# Antibody substitutions against a Trp operon repressor homolog

The target is the Trp operon repressor homolog from Aliivibrio salmonicida.

Target sequence: MSGSAKYSDWSQVMALIANAAEQNKHQSLLTMLMTPDEREALMARVNICHELLQGDLSQRQISQLLGVGVATITRGSNELKSHTDDEKAWLMEVLEVSAKSDQGARKE

Starting antibody Fv, numbered sequentially along each chain: VH: QVQLVQSGAEVKKPGSSVKVSCKASGYTFDDNSISWVRQAPGQGLEWMGRINQRIDFTNYAQKFQGRVTITADKSTSTAYMELSSLRSEDTAVYYCARPDYEENLGTGFAYWGQGTTVTVSS VL: QSVLTQPPSASGTPGQRVTISCSGSSSIMGRNDINWYQQLPGTAPKLLIYDDSKRPRGVPDRFSGSKSGTSASLAISGLQSEDEADYYCAAKIRPKAETVFGGGIKLTVL

The two are predicted to dock like this:
């Protein structure tokens, strides 16, 4: 908030995460920095984006699947709309590849 | 009650463009993507691309990248496919199709439009 | 080479069982659900099988699907003259969410 904060720019936080990831410490970093509620919110956002990018479920079905309110899904949709098709395709691919490492059991 | 109703047949000259419409009814338009699939005479089915209307996301088969544009008008619940720089090889029946979210039928296209014949000839 | 490969034709006689195949790499077949479509002459395709083996409401149980290794199969038991059609396998392919179809197989009922 003030000009005296050490981390006042989003790019500084991104550099911190990148440095931790290079050391294989990104899980430790984020676990230490985020509360349980913030981690649950991020996991929910990841799953919402995954389902929205696939486009195979209605908003009601996503709400039922993930246990999230319609307003939360709408905020996810609005964020994704502001990105290009190339950016959305990249995120869709990343989320599909990462979900694969947890495989088989996710198919329902 | 889900219906996909497509625009009528078109005859086009090489080098021109065609825009086919697909009007959806019987469901909430934004709840499912709409794909476009074509079939040349005596040939198999070929996926061209899709639009995910809820997040304004289109993706195309590599073969059609740069020539196809898929759009949607949410106010009329209508998807469009425009194919440019037409050649005789683009002569085909063009279908719109979507999955069935209510029956949870996975990724399969449960609903199809009636097809639109596009003939490209000089 | 196609991502999903089907023989061009098959035939059977009324009352018999016929099996229609669809081949792909083990990674394609292991990662992705296979859907099957029936296309009668002059009509739009009809979803016959989804998620490898499940039938939509209204599809007779004499149609069955299976998948193993590099192959998916559609079996039609009690073959009827109205089963004469083209049959396509298809999948939505990870990670780019593109749909691919097999080349199709023309089933003739003799």

All structures and binding effects described here are predicted, not measured.

## The heavy-chain CDR-H2 loop

What does heavy-chain F57Q do to the starting design?

Result: It is computed to be strongly unfavorable. Heavy-chain Phe57 rests against target Leu53, Asp85, Lys88, Ala89 and Met92, and with glutamine the complex cannot be modelled reliably. A polar amide is probably a poor replacement for the ring.

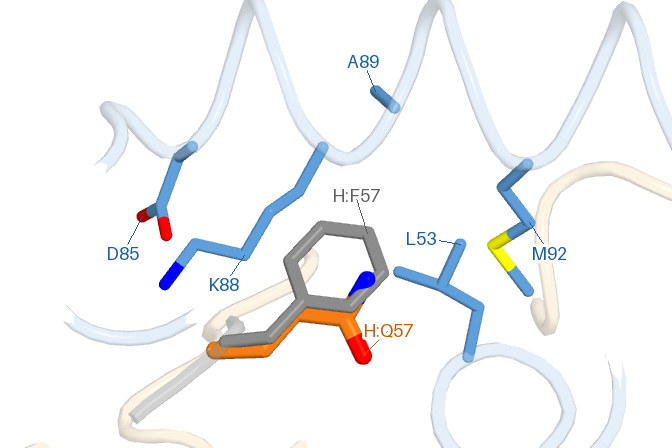
Heavy-chain F57Q, with the old side chain gray, the new one orange, and target Leu53, Asp85, Lys88, Ala89 and Met92 blue. Dashes in these pictures mark polar contacts in a single prediction; the discussion ignores those that don't recur across predictions.

How does heavy-chain I55M, in the same loop, fare?

Result: The modelled interaction gets much weaker. Heavy-chain Ile55 fits against target Leu52, Leu53, Ser77 and Leu80. Methionine loses the Leu53 contact, and nearby heavy-chain Arg54 and Thr58 lose hydrogen bonds. Both side chains are hydrophobic, so shape seems to matter.

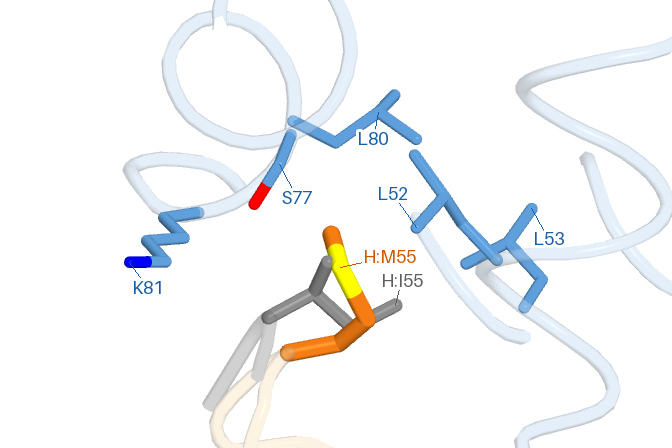
Heavy-chain I55M beside target Leu52, Leu53, Ser77, Leu80 and Lys81.

## The CDR3 loops

What follows from light-chain K96R in CDR-L3?

Result: The prediction is about level, and the starting design remains the running best. Lysine lies against target Glu93, while arginine forms a salt bridge with it, to no evident advantage.

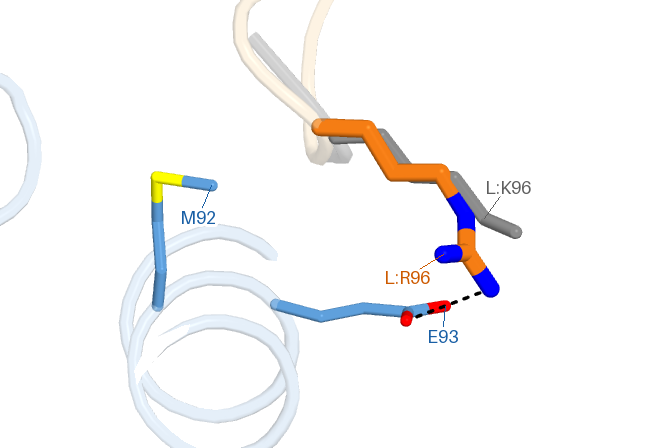
Light-chain K96R with target Met92 and Glu93.

What happens when heavy-chain E102D shortens a CDR-H3 side chain?

Result: The modelled interaction hardly changes, and the substitution is not kept. Glutamate only grazes target Arg60 and Gln61, and aspartate grazes Gln61, suggesting that little depends on this side chain's length.

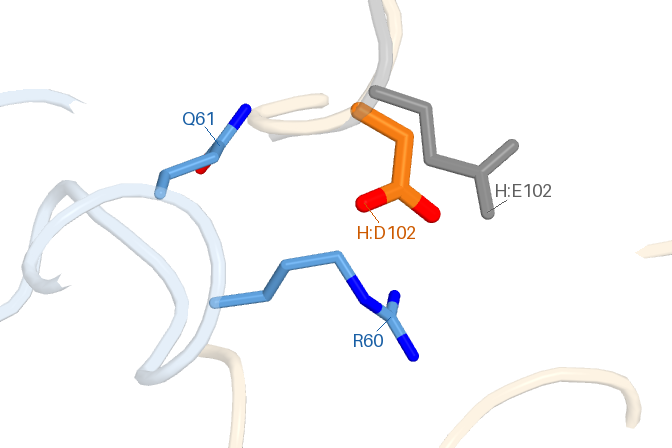
Heavy-chain E102D with target Arg60 and Gln61.

How does the calculation treat heavy-chain T107D, also in CDR-H3?

Result: It is computed to be roughly neutral and is set aside. Threonine scarcely reaches target Asp56, whereas aspartate puts a like charge near it. A new salt bridge between light-chain Arg31 and target Asp102 may offset the repulsion.

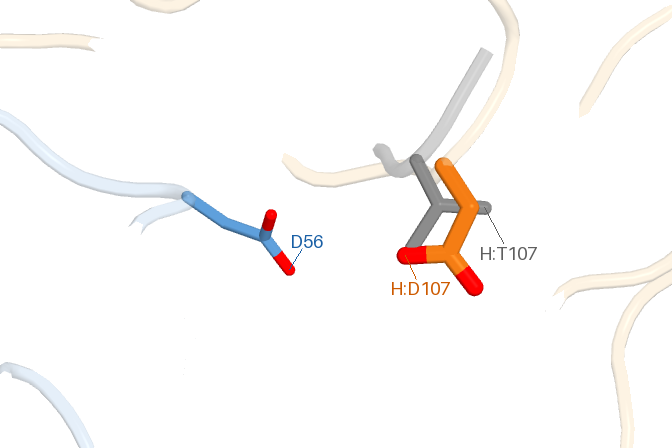
Heavy-chain T107D near target Asp56.

## CDR-H2 and the target helices

What is the effect of heavy-chain F57A?

Result: The modelled interface deteriorates sharply. Alanine still touches target Lys88 but gives up the ring's contacts with Leu53, Asp85, Ala89 and Met92. Together with the glutamine design, this points to a need for a large nonpolar side chain.

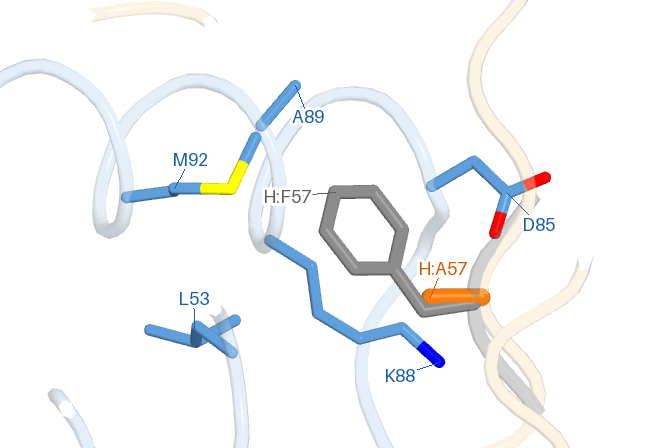
Heavy-chain F57A with target Leu53, Asp85, Lys88, Ala89 and Met92.

What does the charge reversal heavy-chain D56R do?

Result: It comes out slightly ahead in the prediction and becomes the running best. The backbone hydrogen bond to target Lys88 persists, and arginine now lies along target Lys81. The added packing may help, but it also brings positive charges together, so the contacts only partly explain the gain.

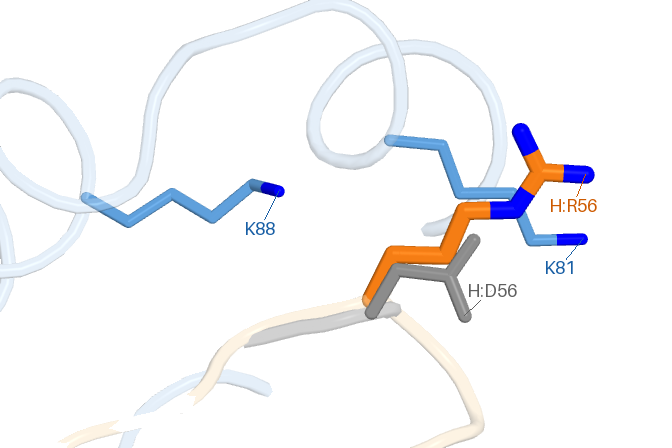
Heavy-chain D56R with target Lys81 and Lys88.

## Around target Asp56 and Glu93

How does light-chain K92S in CDR-L3 compare with the running best?

Result: It is disfavored by the calculation. Lysine hydrogen-bonds to the backbone and side chain of target Gln54 and forms a salt bridge with target Asp56. Serine makes no lasting contact, presumably because it lacks both reach and charge.

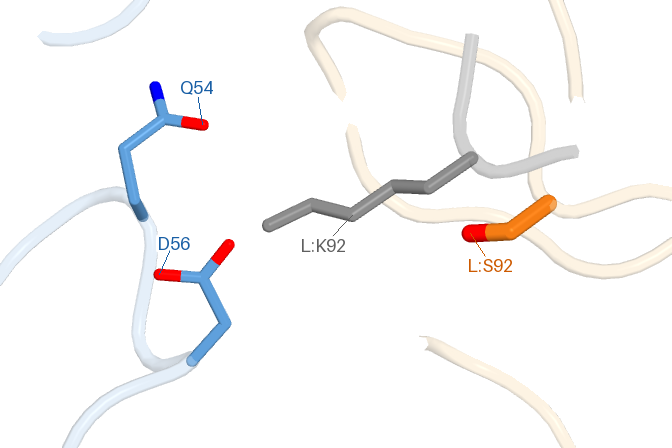
Light-chain K92S with target Gln54 and Asp56.

What comes of combining heavy-chain E102D and T107N with light-chain P95A?

Result: The modelled interface improves, making this design the running best. In CDR-H3, Asn107 settles against target Asp56, which threonine only brushed, while Asp102 stays marginal at target Gln61. In CDR-L3, Ala95 keeps proline's contacts with target Glu93 and Glu96 but loses Val97. E102D alone was neutral earlier, and no single substitution can be credited.

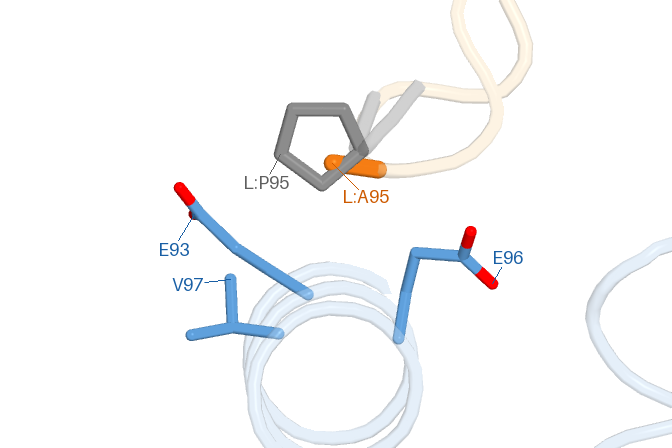
Light-chain P95A with target Glu93, Glu96 and Val97.

Where does light-chain K96T leave the design?

Result: It comes out about even in the prediction and is not carried forward. Lysine's salt bridge to target Glu93, present in the running best, gives way to a faint touch on target Met92. That bridge seems dispensable, though new hydrogen bonds elsewhere may compensate.

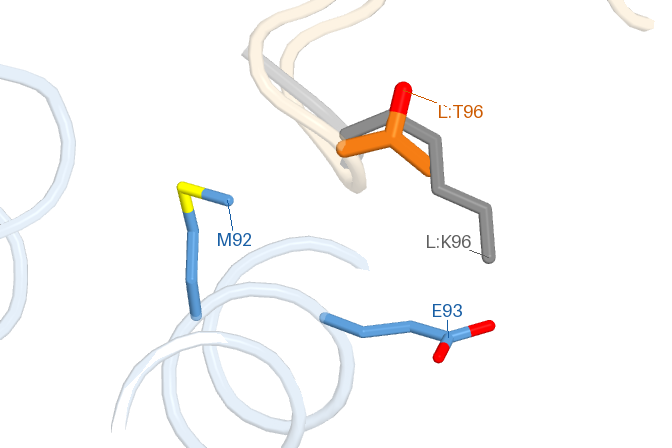
Light-chain K96T with target Met92 and Glu93.

## The heavy-chain loops and their neighbors

What do heavy-chain R56D, F57N and N107Y do together?

Result: The modelled interaction gets weaker. Heavy-chain Asn57 hydrogen-bonds to target Asp85 and touches Lys88, but loses Leu53, Ala89 and Met92. Heavy-chain positions 56 and 107 still contact target Lys81 and Asp56, respectively. Losing the phenylalanine is a plausible cause, although this design does not isolate it.

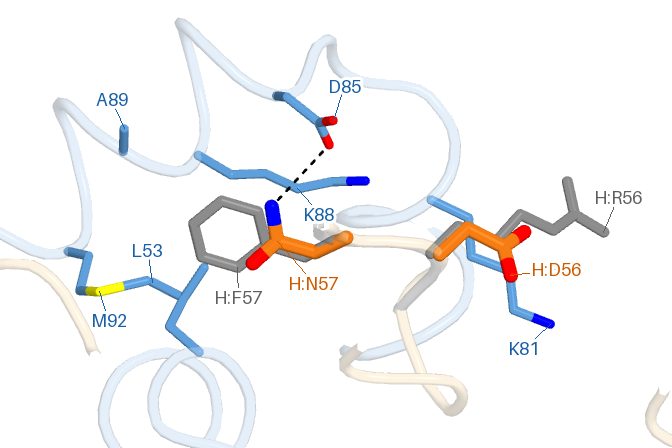
Heavy-chain F57N and R56D with target Leu53, Lys81, Asp85, Lys88, Ala89 and Met92.

How does heavy-chain N32S in CDR-H1 fare?

Result: The calculation shows no clear preference, so the running best stands. Asparagine skims the target loop from Gly55 to Ser58, and serine has no consistent contact. There is apparently little to lose here in this background.

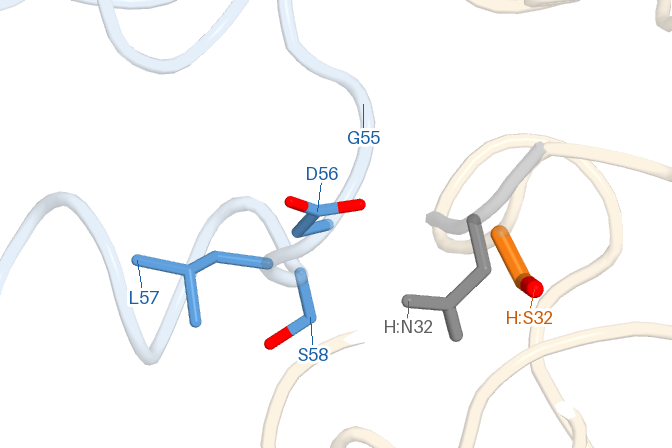
Heavy-chain N32S with target Gly55, Asp56, Leu57 and Ser58.

What does heavy-chain I55M do in the present running best?

Result: It comes out behind in the prediction. Methionine keeps target Leu52, Ser77 and Leu80 but again loses Leu53, and the backbone of heavy-chain Thr58 again loses its hydrogen bond to target Asp85. Branched isoleucine probably seats the loop better.

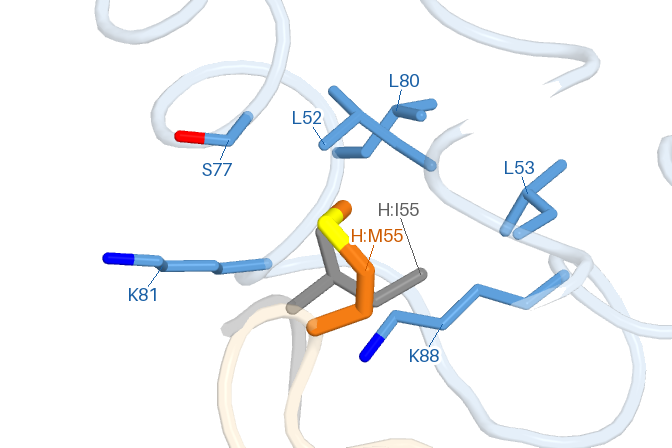
Heavy-chain I55M with target Leu52, Leu53, Ser77, Leu80, Lys81 and Lys88.

What happens with heavy-chain D31M and P99N plus light-chain K92L?

Result: The combination is heavily disfavored by the calculation, which yields no trustworthy binding arrangement. In the running best, CDR-H1 Asp31 contacts target Ser58 and Gln59, CDR-H3 Pro99 grazes target Asp56, and light-chain Lys92 bonds to target Gln54 and Asp56. Leucine cannot make lysine's polar bonds, but the other substitutions may share the blame.

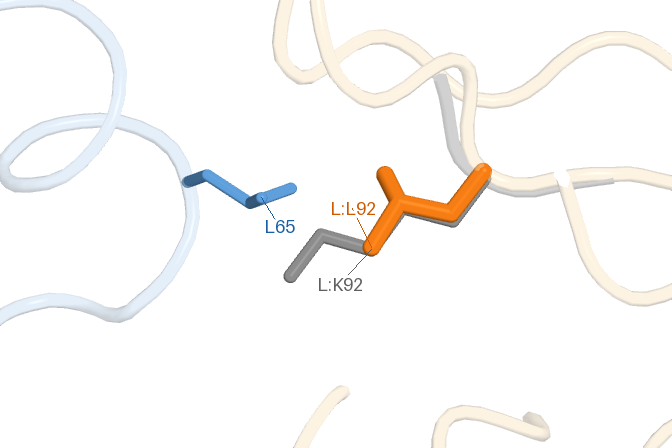
Light-chain K92L with target Leu65, the old binder overlaid on the new pose.

What is the effect of an aromatic side chain, through heavy-chain I55Y?

Result: It is computed to be very unfavorable. Isoleucine nestles among target Leu52, Leu53, Ser77 and Leu80, whereas the tyrosine design cannot be placed with confidence. The ring may be too bulky for this site.

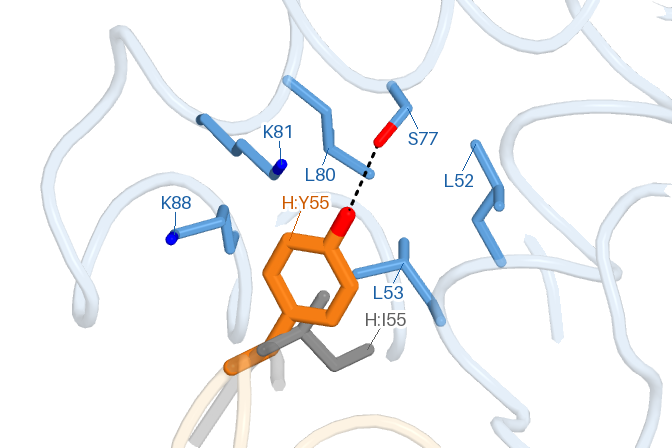
Heavy-chain I55Y with target Leu52, Leu53, Ser77, Leu80, Lys81 and Lys88, the old binder overlaid on the new pose.

How does heavy-chain R54V in CDR-H2 compare?

Result: The modelled interaction gets slightly stronger, and this design becomes the running best. Arginine lies against target Leu52 and hydrogen-bonds to Gln59, while valine only brushes these and target Ser77 and Lys81. Nearby, heavy-chain Asp30 and Asn32 gain contacts as Asp31 and Ser33 lose some. These exchanges do not clearly explain the gain.

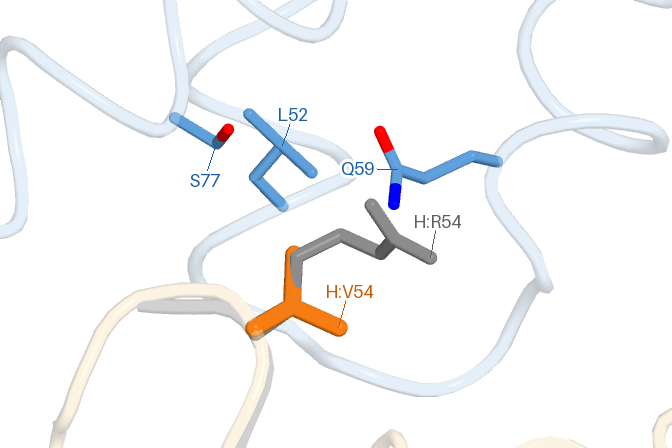
Heavy-chain R54V with target Leu52, Gln59 and Ser77.

## Around target Gln59 and Glu96

What follows from heavy-chain V54W with light-chain R31Q and R94V?

Result: The modelled interface deteriorates. Tryptophan replaces valine's light touch with packing against target Leu52, Ser58, Gln59, Ile62, Ile73 and Ser77. CDR-L1 Gln31 engages target Lys100, which arginine only grazed, and Gln103. However, CDR-L3 Val94 lacks arginine's salt bridges to target Asp56 and Glu96. This design cannot separate the three effects.

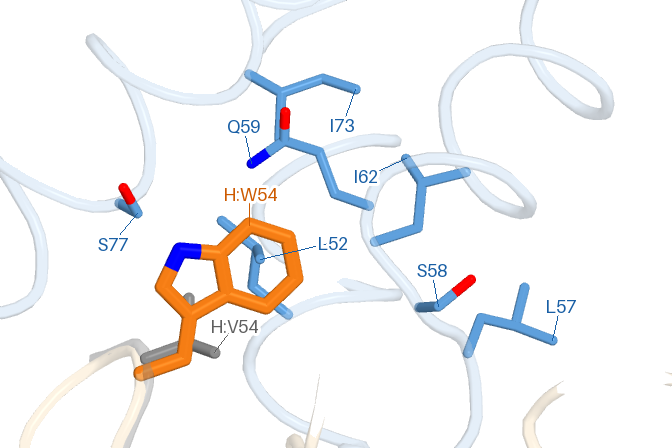
Heavy-chain V54W with target Leu52, Leu57, Ser58, Gln59, Ile62, Ile73 and Ser77.

What does light-chain R94V do alone?

Result: It is computed to be unfavorable, so arginine stays. Valine retains a backbone hydrogen bond to target Gln54 and contact with Glu96, but loses the salt bridges and a hydrogen bond to target His50. A long, positive side chain appears to suit this acidic patch, and its loss could account for the previous design's decline.

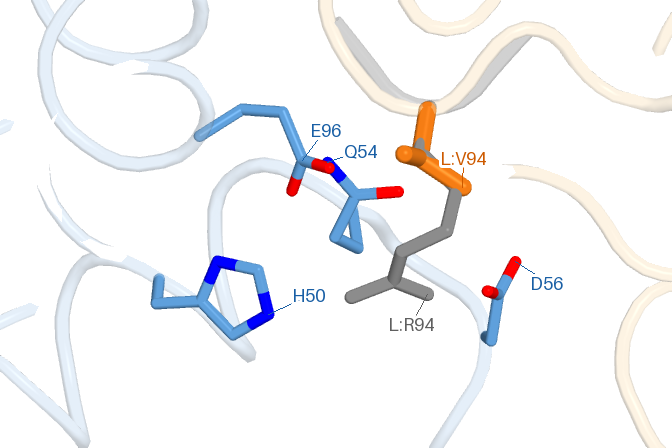
Light-chain R94V with target His50, Gln54, Asp56 and Glu96.

## The whole interface

The best design overall carries heavy-chain R54V, D56R, E102D and T107N with light-chain P95A. It comes out far ahead of the start in the prediction, and its interface is modelled with confidence.

Its sequence: VH: QVQLVQSGAEVKKPGSSVKVSCKASGYTFDDNSISWVRQAPGQGLEWMGRINQVIRFTNYAQKFQGRVTITADKSTSTAYMELSSLRSEDTAVYYCARPDYDENLGNGFAYWGQGTTVTVSS VL: QSVLTQPPSASGTPGQRVTISCSGSSSIMGRNDINWYQQLPGTAPKLLIYDDSKRPRGVPDRFSGSKSGTSASLAISGLQSEDEADYYCAAKIRAKAETVFGGGIKLTVL

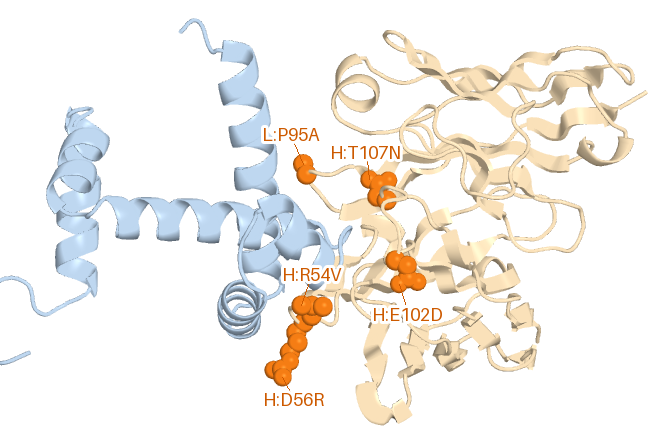
The whole final complex, with the target pale blue, the binder pale orange, and side chains that differ from the start as orange spheres.

What does this target want from a binder?

The predictions favor a closely fitted hydrophobic pair in CDR-H2: branched heavy-chain Ile55 against target Leu52, Leu53 and Leu80, and aromatic heavy-chain Phe57 against target Leu53, Ala89 and Met92. They also favor long, positive side chains in CDR-L3, where Lys92 and Arg94 both engage target Gln54 and Asp56, and Arg94 also reaches target Glu96.

Valine at heavy-chain 54 and arginine at heavy-chain 56 bring slight predicted gains, while heavy-chain Asp102 and Asn107 with light-chain Ala95 are supported only as a group. Heavy-chain 32 and 102 and light-chain 96 tolerate the substitutions tried.

The predictions argue against methionine or tyrosine at heavy-chain 55, small or polar residues at heavy-chain 57, and short, uncharged residues at light-chain 92 and 94.